Substitutions in a nanobody designed against Rpo11

The target was DNA-directed RNA polymerase subunit Rpo11 from Thermoplasmata.

Target sequence: MEIRKIKSTSNQLELEITGEDETLLNPITRVLLRYDDVEYASIIVDHPTSDKRRLYIRMKKGSSRDPITALEEAIKEARGELEDFREQFQKNKTA

Starting nanobody, numbered sequentially along the chain: QVQLVESGGGLVQVGGSLRLSCVVSGSTVLLLIMGWYRQAPGKRREMVADILLSGTAYYAGSVKGRFTISRDNAKKTSYLQMNNVKPEDTGVYYCRLLQLGDYWGQGTQVTVSS

Predicted structure:
């Protein structure tokens, strides 16, 4: 997976994402939209047959967090939820 | 393909210090969350430390005040400085790159001896 910044300002972030693991983009976007200081977050598909996606994030005016920090915290939260699920599944499998 | 290679593991005496390094190679340009995890025999892999691109660091309670995570973004490298090591710090240490995907190194053994 490759991540490239397309646009990065104090309140906006646009990333180009190339690679295989798209299943986490929706969970991460869902987490971002729960944050009080995030105005908008979406996944953009310019070419449906491409392996490229764009992730757009806009922070509300007055937010003290930049969009990269918000993204990283959302990644941690979304991955933590997935890891808890896998842990419970492995316990059931070994029992 | 993204690859993570740990180095710096080995034998260290109780109360001693050891520094682990993880170099990320491959096509990725932007590295987000870098981290260190560890696993003792018969136990689950546990978080040791994470560091954000900004340099903000998070630590497991068992290592807080003794271990320090850092990163050199130009070298695509994270470091775990282990000070005042204890027998319970023994295990295989894995570096992690947490992006929109999840990448792990193959691990480096750390053994704390008295």
């Amino acid at each position: 997976m490759e991540i490239r910044k397309i646009k990065s300002t104090s309140n906006q972030l646009e990333l180009e994402i190339t690679g295989e693991d798209e299943t986490l983009l929706n969970p991460i976007t869902r987490v971002l939209l729960r944050y009080d200081d995030v105005e908008y977050a979406s996944i953009i598909v310019d070419h449906p047959t491409s392996d490229k996606r764009r992730l757009y994030i806009r922070m509300k005016k007055g937010s003290s967090r930049d969009p990269i920090t918000a993204l990283e915290e959302a990644i941690k939260e979304a991955r933590g939820e997935l890891e808890d699920f896998r842990e419970q599944f492995q316990k059931n499998k070994t029992a | 393909q993204v690859q993570l290679v740990e180095s710096g593991g080995g034998l260290v005496q109780v109360g001693g210090s050891l520094r682990l390094s993880c170099v990320v190679s491959g096509s990725t340009v932007l590295l987000l969350i870098m981290g260190w995890y560890r696993q003792a025999p018969g136990k689950r892999r546990e978080m040791v430390a994470d560091i954000l691109l900004s340099g903000t660091a998070y630590y497991a309670g068992s290592v807080k005040g003794r271990f320090t995570i850092s990163r050199d973004n130009a070298k695509k490298t994270s470091y775990l400085q282990m000070n005042n090591v204890k027998p319970e710090d023994t295990g295989v240490y894995y570096c992690r790159l947490l992006q929109l995907g999840d990448y792990w190194g193959q691990g480096t053994q750390v053994t704390v001896s008295s």

All structures and effects on binding described here were computed, and none was measured.

Round 1 made T28G + I33D + D102G + Y103L in the nanobody. T28 had grazed target E2 and I3, I33 had rested on target E72, I75 and K76, D102 had formed a salt bridge with target R79, and Y103 had hydrogen-bonded to the target's M1 backbone. The variant ranked far lower, with no reliable pose. An aspartate beside target E72 and the missing salt bridge were plausible causes, but neither was isolated.

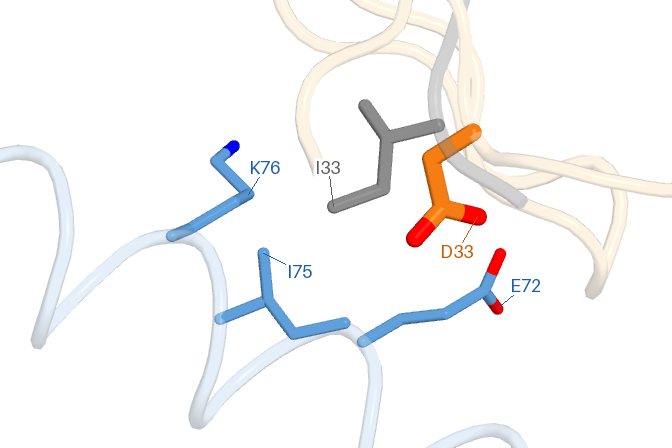
I33D laid onto the earlier pose near target E72, I75 and K76, with the old side chain gray, the new one orange and the target's residues blue. Only one of the repeated predictions is pictured each time, with dashes for its possible hydrogen bonds; the discussion ignores those that don't recur across predictions.

Round 2 tried L30D + L53K + R96H + L100I. L30 had touched target I3 and K5, L53 had a backbone hydrogen bond to target E72, and R96 sat near the like charge of target R79. L100 had nestled among target M1, I3, I17, L25 and I75. Predicted binding was greatly reduced, and the nanobody could not be placed with confidence. A charge against target I3 may have contributed.

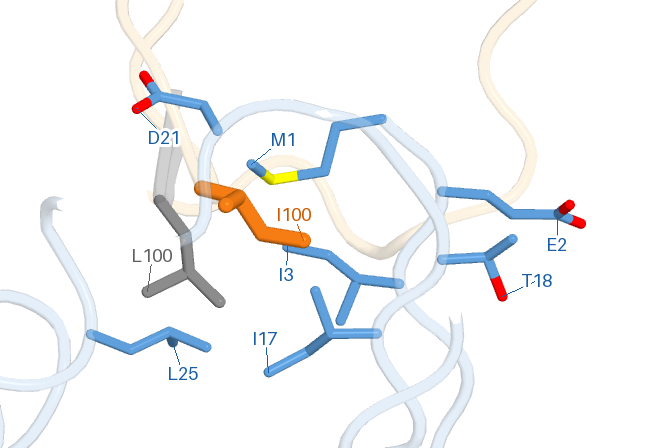
L100I laid onto the earlier pose, with target M1, I3, I17 and L25.

Round 3 tested A57T at a CDR2 position with no stable target contact. The ranking was essentially unchanged. Threonine made no lasting contact either, so the starting design remained the running best.

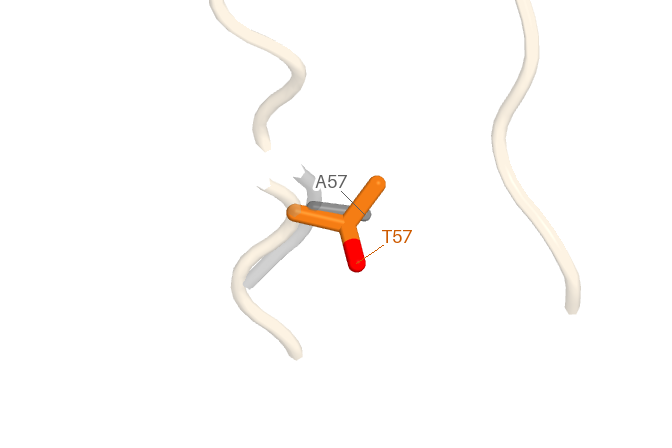
A57T with the old binder laid onto the new pose and no target residue close enough to draw.

Round 4 introduced L98Y in CDR3, where leucine had lain against target I75 and R79. The modelled interaction got weaker. Tyrosine touched target K76 and R79 but left I75, and that lost hydrophobic contact may have outweighed new hydrogen bonds from the backbone of nanobody residues 100 and 101 to target R79.

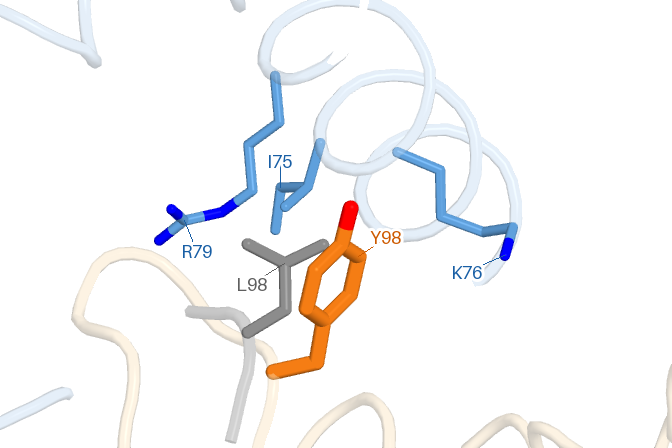
L98Y beside target I75, K76 and R79.

Round 5 made L100F, changing the leucine among target M1, I3, I17, L25 and I75. This was a predicted gain and became the running best. Phenylalanine kept target I3, I17 and L25, left M1 and I75, and reached L15, E20, I28, L55 and L71. It probably filled more of this largely hydrophobic pocket between the target's strands and helices.

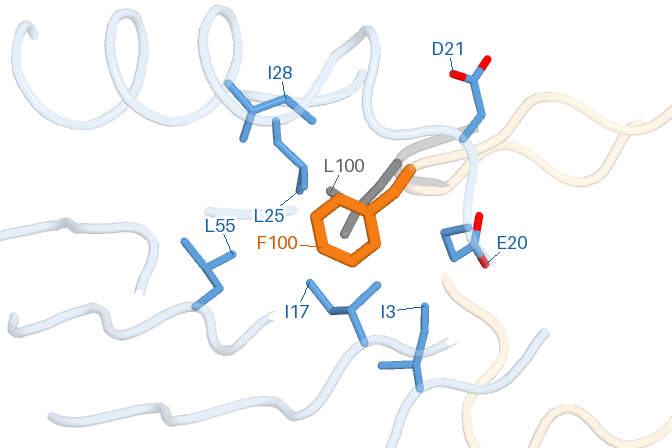
L100F among target I3, I17, L25, I28 and L55.

Round 6 added L52Y in CDR2, where leucine had touched only target E72. The calculation favored it, and it was carried forward. Tyrosine spread across target T69, E72, E73 and K76 and hydrogen-bonded to E73. A broad ring with a polar tip seemed to suit this charged helix face.

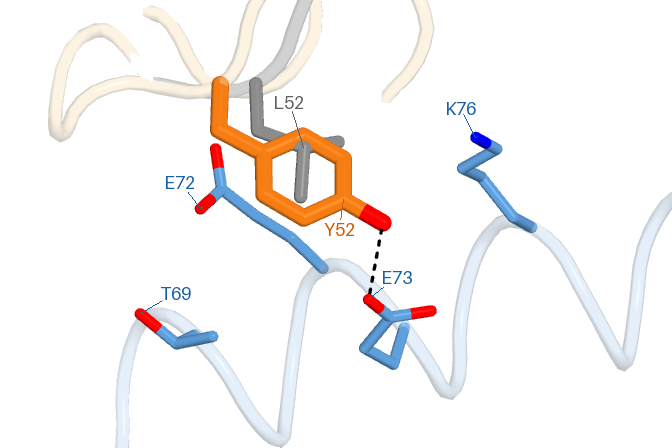
L52Y against target T69, E72, E73 and K76.

Round 7 combined L30A + L32Y + Y52S + Y103F. L30 had paired with the target's I3 backbone and touched I3 and K5, L32 had contacted target I3 and L71, Y52 had covered the helix around target E73, and Y103 had touched target M1. The predicted loss was large, and no trustworthy pose emerged. Shrinking residues 30 and 52 probably removed useful packing, though the effects could not be separated.

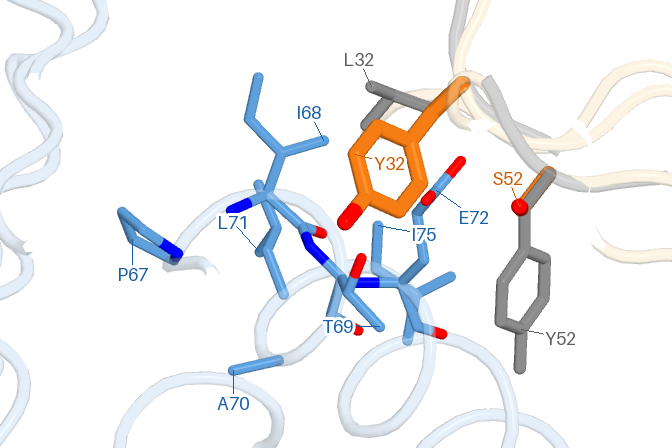
Y52S and L32Y laid onto the earlier pose, near target I68, T69, L71 and E72.

Round 8 tested L53Y. The leucine had touched target I68 and used its backbone to hydrogen-bond to target E72. Predicted binding was about the same, and leucine stayed. Tyrosine kept both interactions, so the larger ring apparently added little.

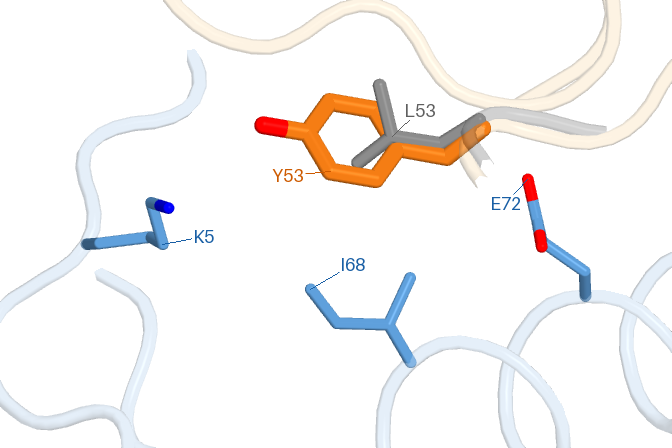
L53Y near target K5, I68 and E72.

Round 9 tried Y52N, replacing the ring that lay over target T69, E72, E73 and K76. It ranked lower. Asparagine touched only target E72, as leucine had, suggesting that this position needed reach and breadth and that polarity alone was not enough.

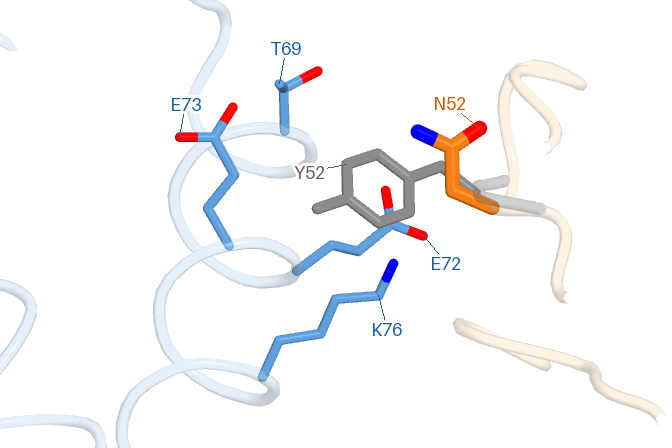
Y52N with target T69, E72, E73 and K76.

Round 10 made T28I + L30I + Q99L + F100L. T28 had brushed target M1 and E2, L30 had engaged target I3 and K5, Q99 had touched target M1 and I3, and F100 had occupied the pocket. The modelled interaction became much weaker. The new I28 still only skimmed the target and L99 kept its neighbors, but I30 lost its packing and backbone bond with target I3. L100 fell short of target L15, I28, L55 and L71. Either loss could have mattered.

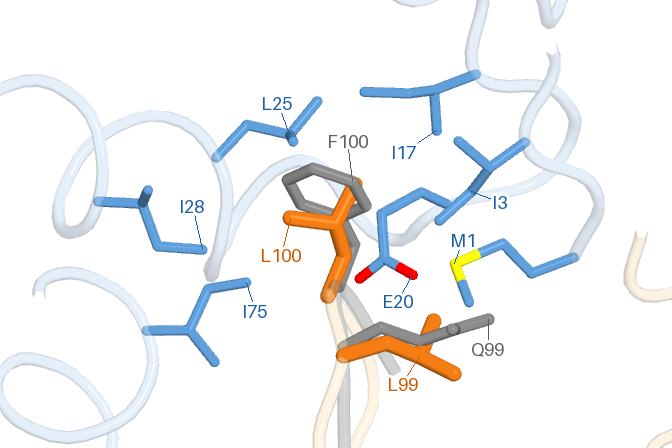
F100L and Q99L with target M1, I3, I17, L25, I28 and I75.

Round 11 took L30I alone, at the leucine that touched target I3 and K5 and paired with the I3 backbone. The ranking hardly moved, and the running best stood. Isoleucine preserved all of these contacts, so by itself it did not explain round 10.

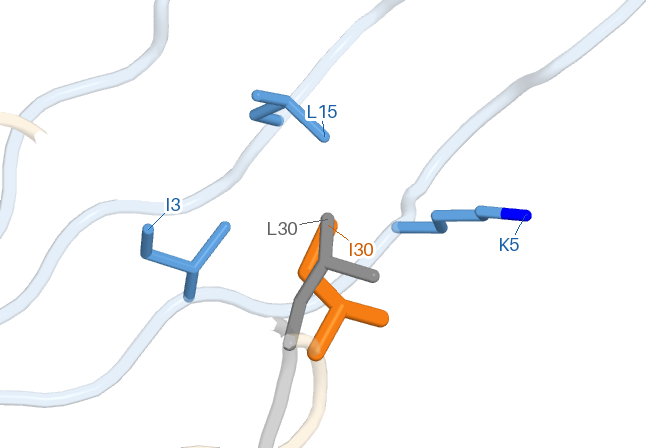
L30I beside target I3, K5 and L15.

Round 12 introduced I33Y in CDR1, where isoleucine had sat against target E72, I75 and K76. It was strongly disfavored by the calculation. Tyrosine held no consistent target contact, perhaps because the ring was too bulky to fit against the helix.

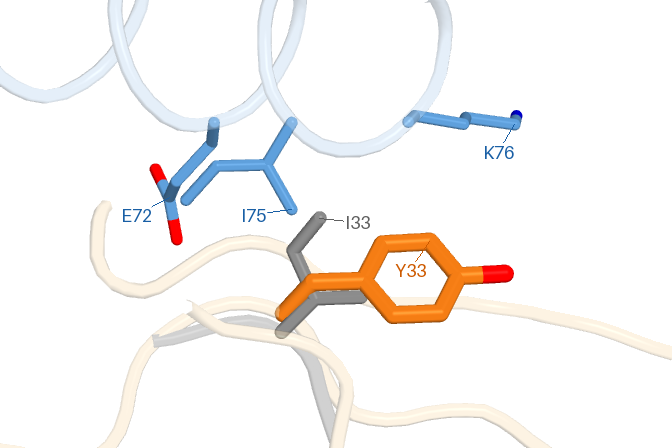
I33Y near target E72, I75 and K76.

Round 13 tried I33T on the same isoleucine, next to target E72, I75 and K76. Predicted binding was essentially unchanged, and isoleucine was retained. Threonine traded packing for hydrogen bonds to target E72. Compact size therefore seemed more important here than hydrophobicity.

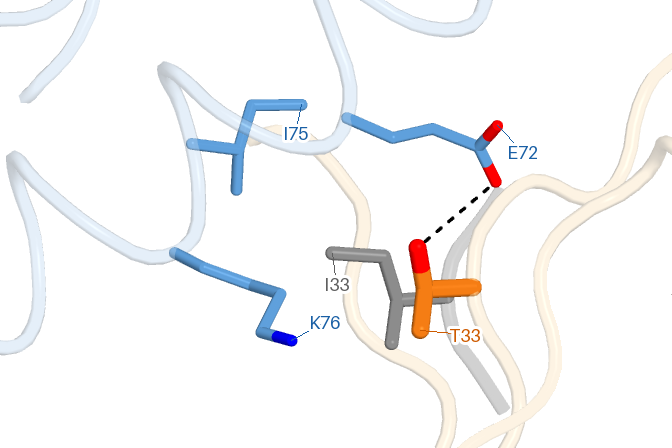
I33T near target E72, I75 and K76.

Round 14 made G101H, at a glycine that only skimmed target M1, D21 and R79. It ranked about level and was not kept. Histidine leaned on target M1 and F100 picked up target I75, while I33 lost target I75 and D102 lost its packing on target R79, possibly an even trade.

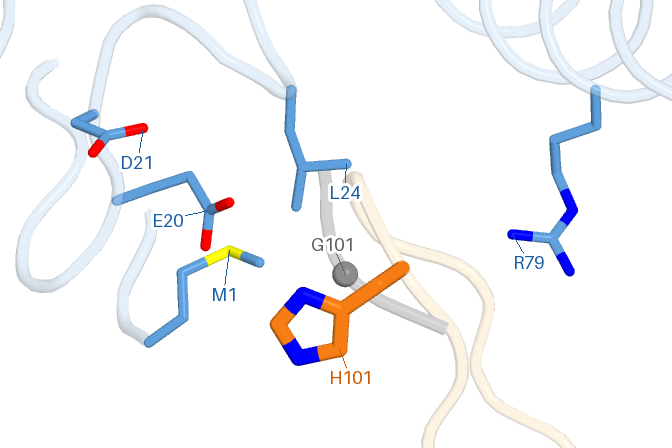
G101H with target M1, E20, D21, L24 and R79.

Round 15 tested T28V, where threonine had lightly touched target M1 and E2. There was no clear predicted change, so threonine stayed. Valine merely grazed target M1, consistent with a peripheral position in this design.

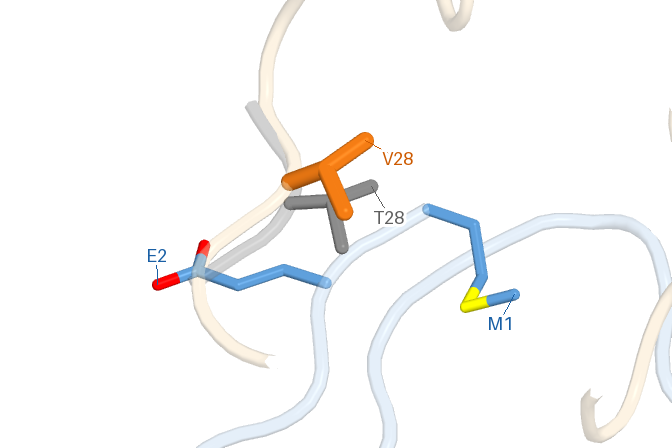
T28V near target M1 and E2.

Round 16 combined V29Q + L30I + G101A + D102E. V29 had brushed target E2 and I3, L30 had engaged target I3 and K5, G101 had skimmed target M1, D21 and R79, and D102 had formed the salt bridge with target R79. Predicted binding improved, giving a new running best.

Q29 paired with the target's I3 backbone, lay against R4 and hydrogen-bonded to the K5 backbone. Nearby, nanobody S27 and T28 gained hydrogen bonds to target E2 and the I3 backbone, respectively. I30 and E102 kept their predecessors' contacts, and A101 made only slight contact. Closer pairing of CDR1 with the target's first strand was a likely reason, although V29Q was never tested alone.

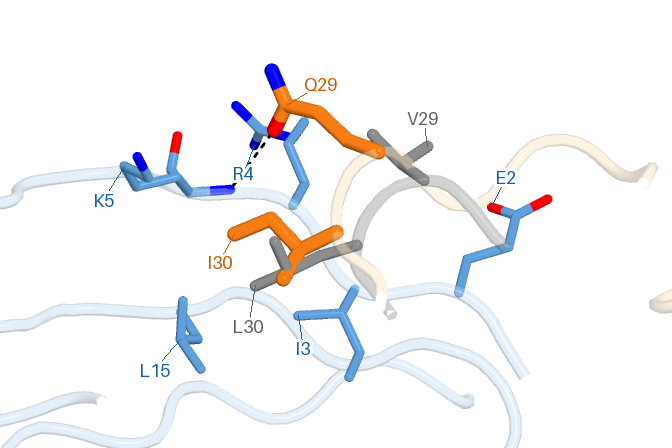
L30I and V29Q along target E2, I3, R4 and K5.

Round 17 made I30Y, replacing the isoleucine that touched target I3 and K5 and paired with the I3 backbone. The result was a predicted loss. Tyrosine contacted target I3, L15 and I68 but gave up K5 and the backbone hydrogen bond. Accommodating the ring may have pulled the loop off the strand.

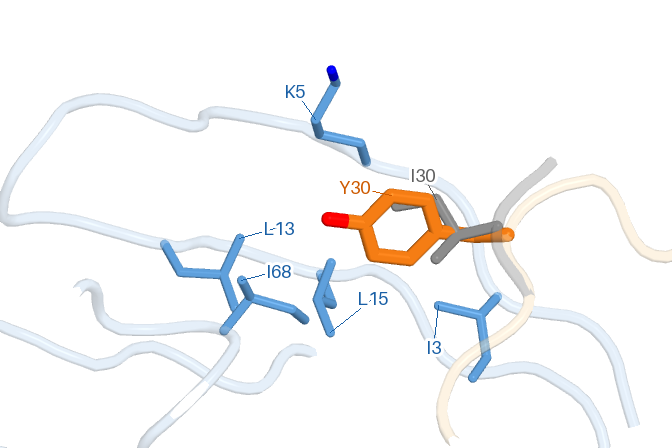
I30Y among target I3, K5, L13, L15 and I68.

Round 18 tried T28G + F100L + A101G + E102D. T28 had engaged target E2 and the I3 backbone, F100 had filled the pocket, A101 had grazed target M1 and L24, and E102 had paired with target R79. The variant ranked lower. G28 lost the hydrogen bond, G101 remained marginal, and L100 missed target I3, I28, L55 and L71. D102 kept the salt bridge but sat near the like charge of target E83. The emptier pocket fitted round 5, though the blame could have been shared.

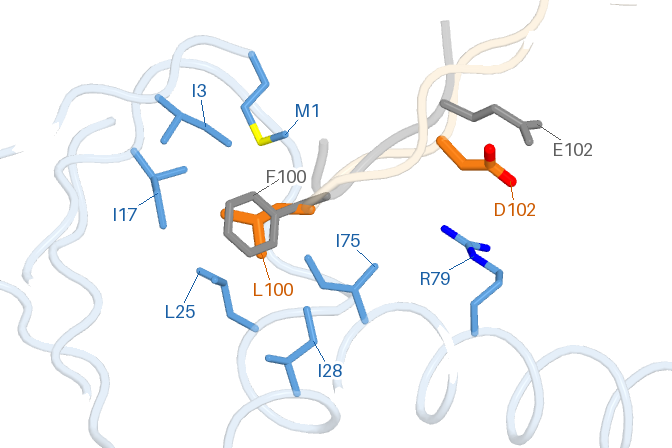
F100L and E102D with target I3, I17, L25, I28, I75 and R79.

Round 19 tested F100M. Phenylalanine had contacted target M1, I3, I17, L25, I28, L55, L71 and I75. The modelled interaction was about as strong, and phenylalanine was kept. Methionine lost target I3 and L55 but still reached I28 and L71, which leucine had not. Depth of reach apparently mattered more than an aromatic ring.

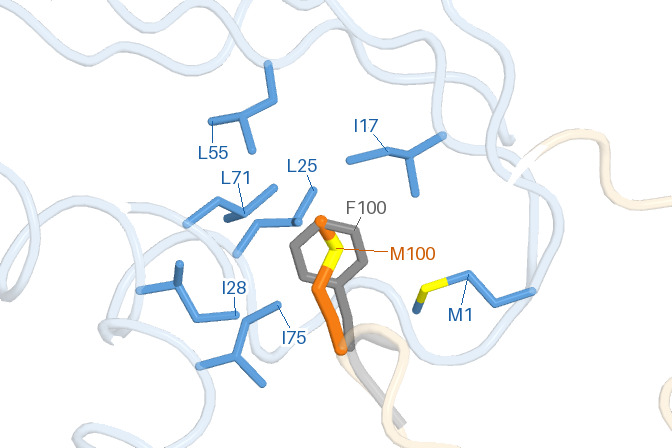
F100M among target M1, I17, L25, I28, L71 and I75.

The best design overall came from round 16 and carried V29Q + L30I + L52Y + L100F + G101A + D102E. It ranked far above the start and had a confidently predicted interface.

Final nanobody: QVQLVESGGGLVQVGGSLRLSCVVSGSTQILLIMGWYRQAPGKRREMVADIYLSGTAYYAGSVKGRFTISRDNAKKTSYLQMNNVKPEDTGVYYCRLLQFAEYWGQGTQVTVSS

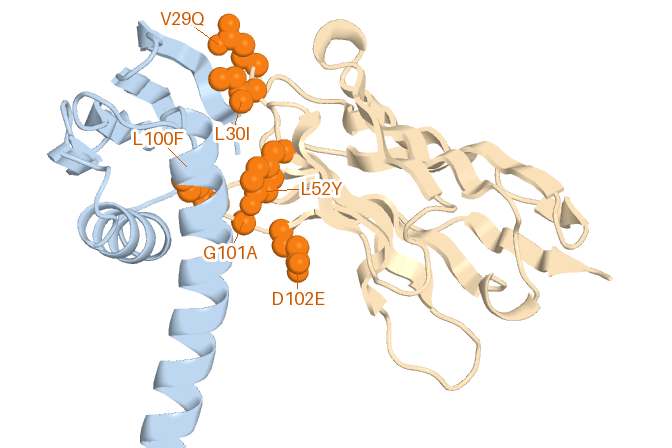
The whole final complex, with the target pale blue, the nanobody pale orange and the side chains that differ from the start as orange spheres.

Overall, the predictions favored a long hydrophobic side chain at nanobody position 100, phenylalanine or methionine, reaching past target I17 and L25 to I28 and L71. They also favored CDR1 hydrogen-bonded along target E2 to K5, with leucine or isoleucine at 30 and probably glutamine at 29. Against the target helix, they preferred tyrosine at 52, a compact isoleucine or threonine at 33, and leucine at 98. The best design also kept salt bridges from D50 to target K76 and from E102 to target R79, though neither was tested in isolation. The choices to avoid, on these predictions, were tyrosine at 30, 98 and especially 33, and shorter side chains such as asparagine at 52 or leucine at 100.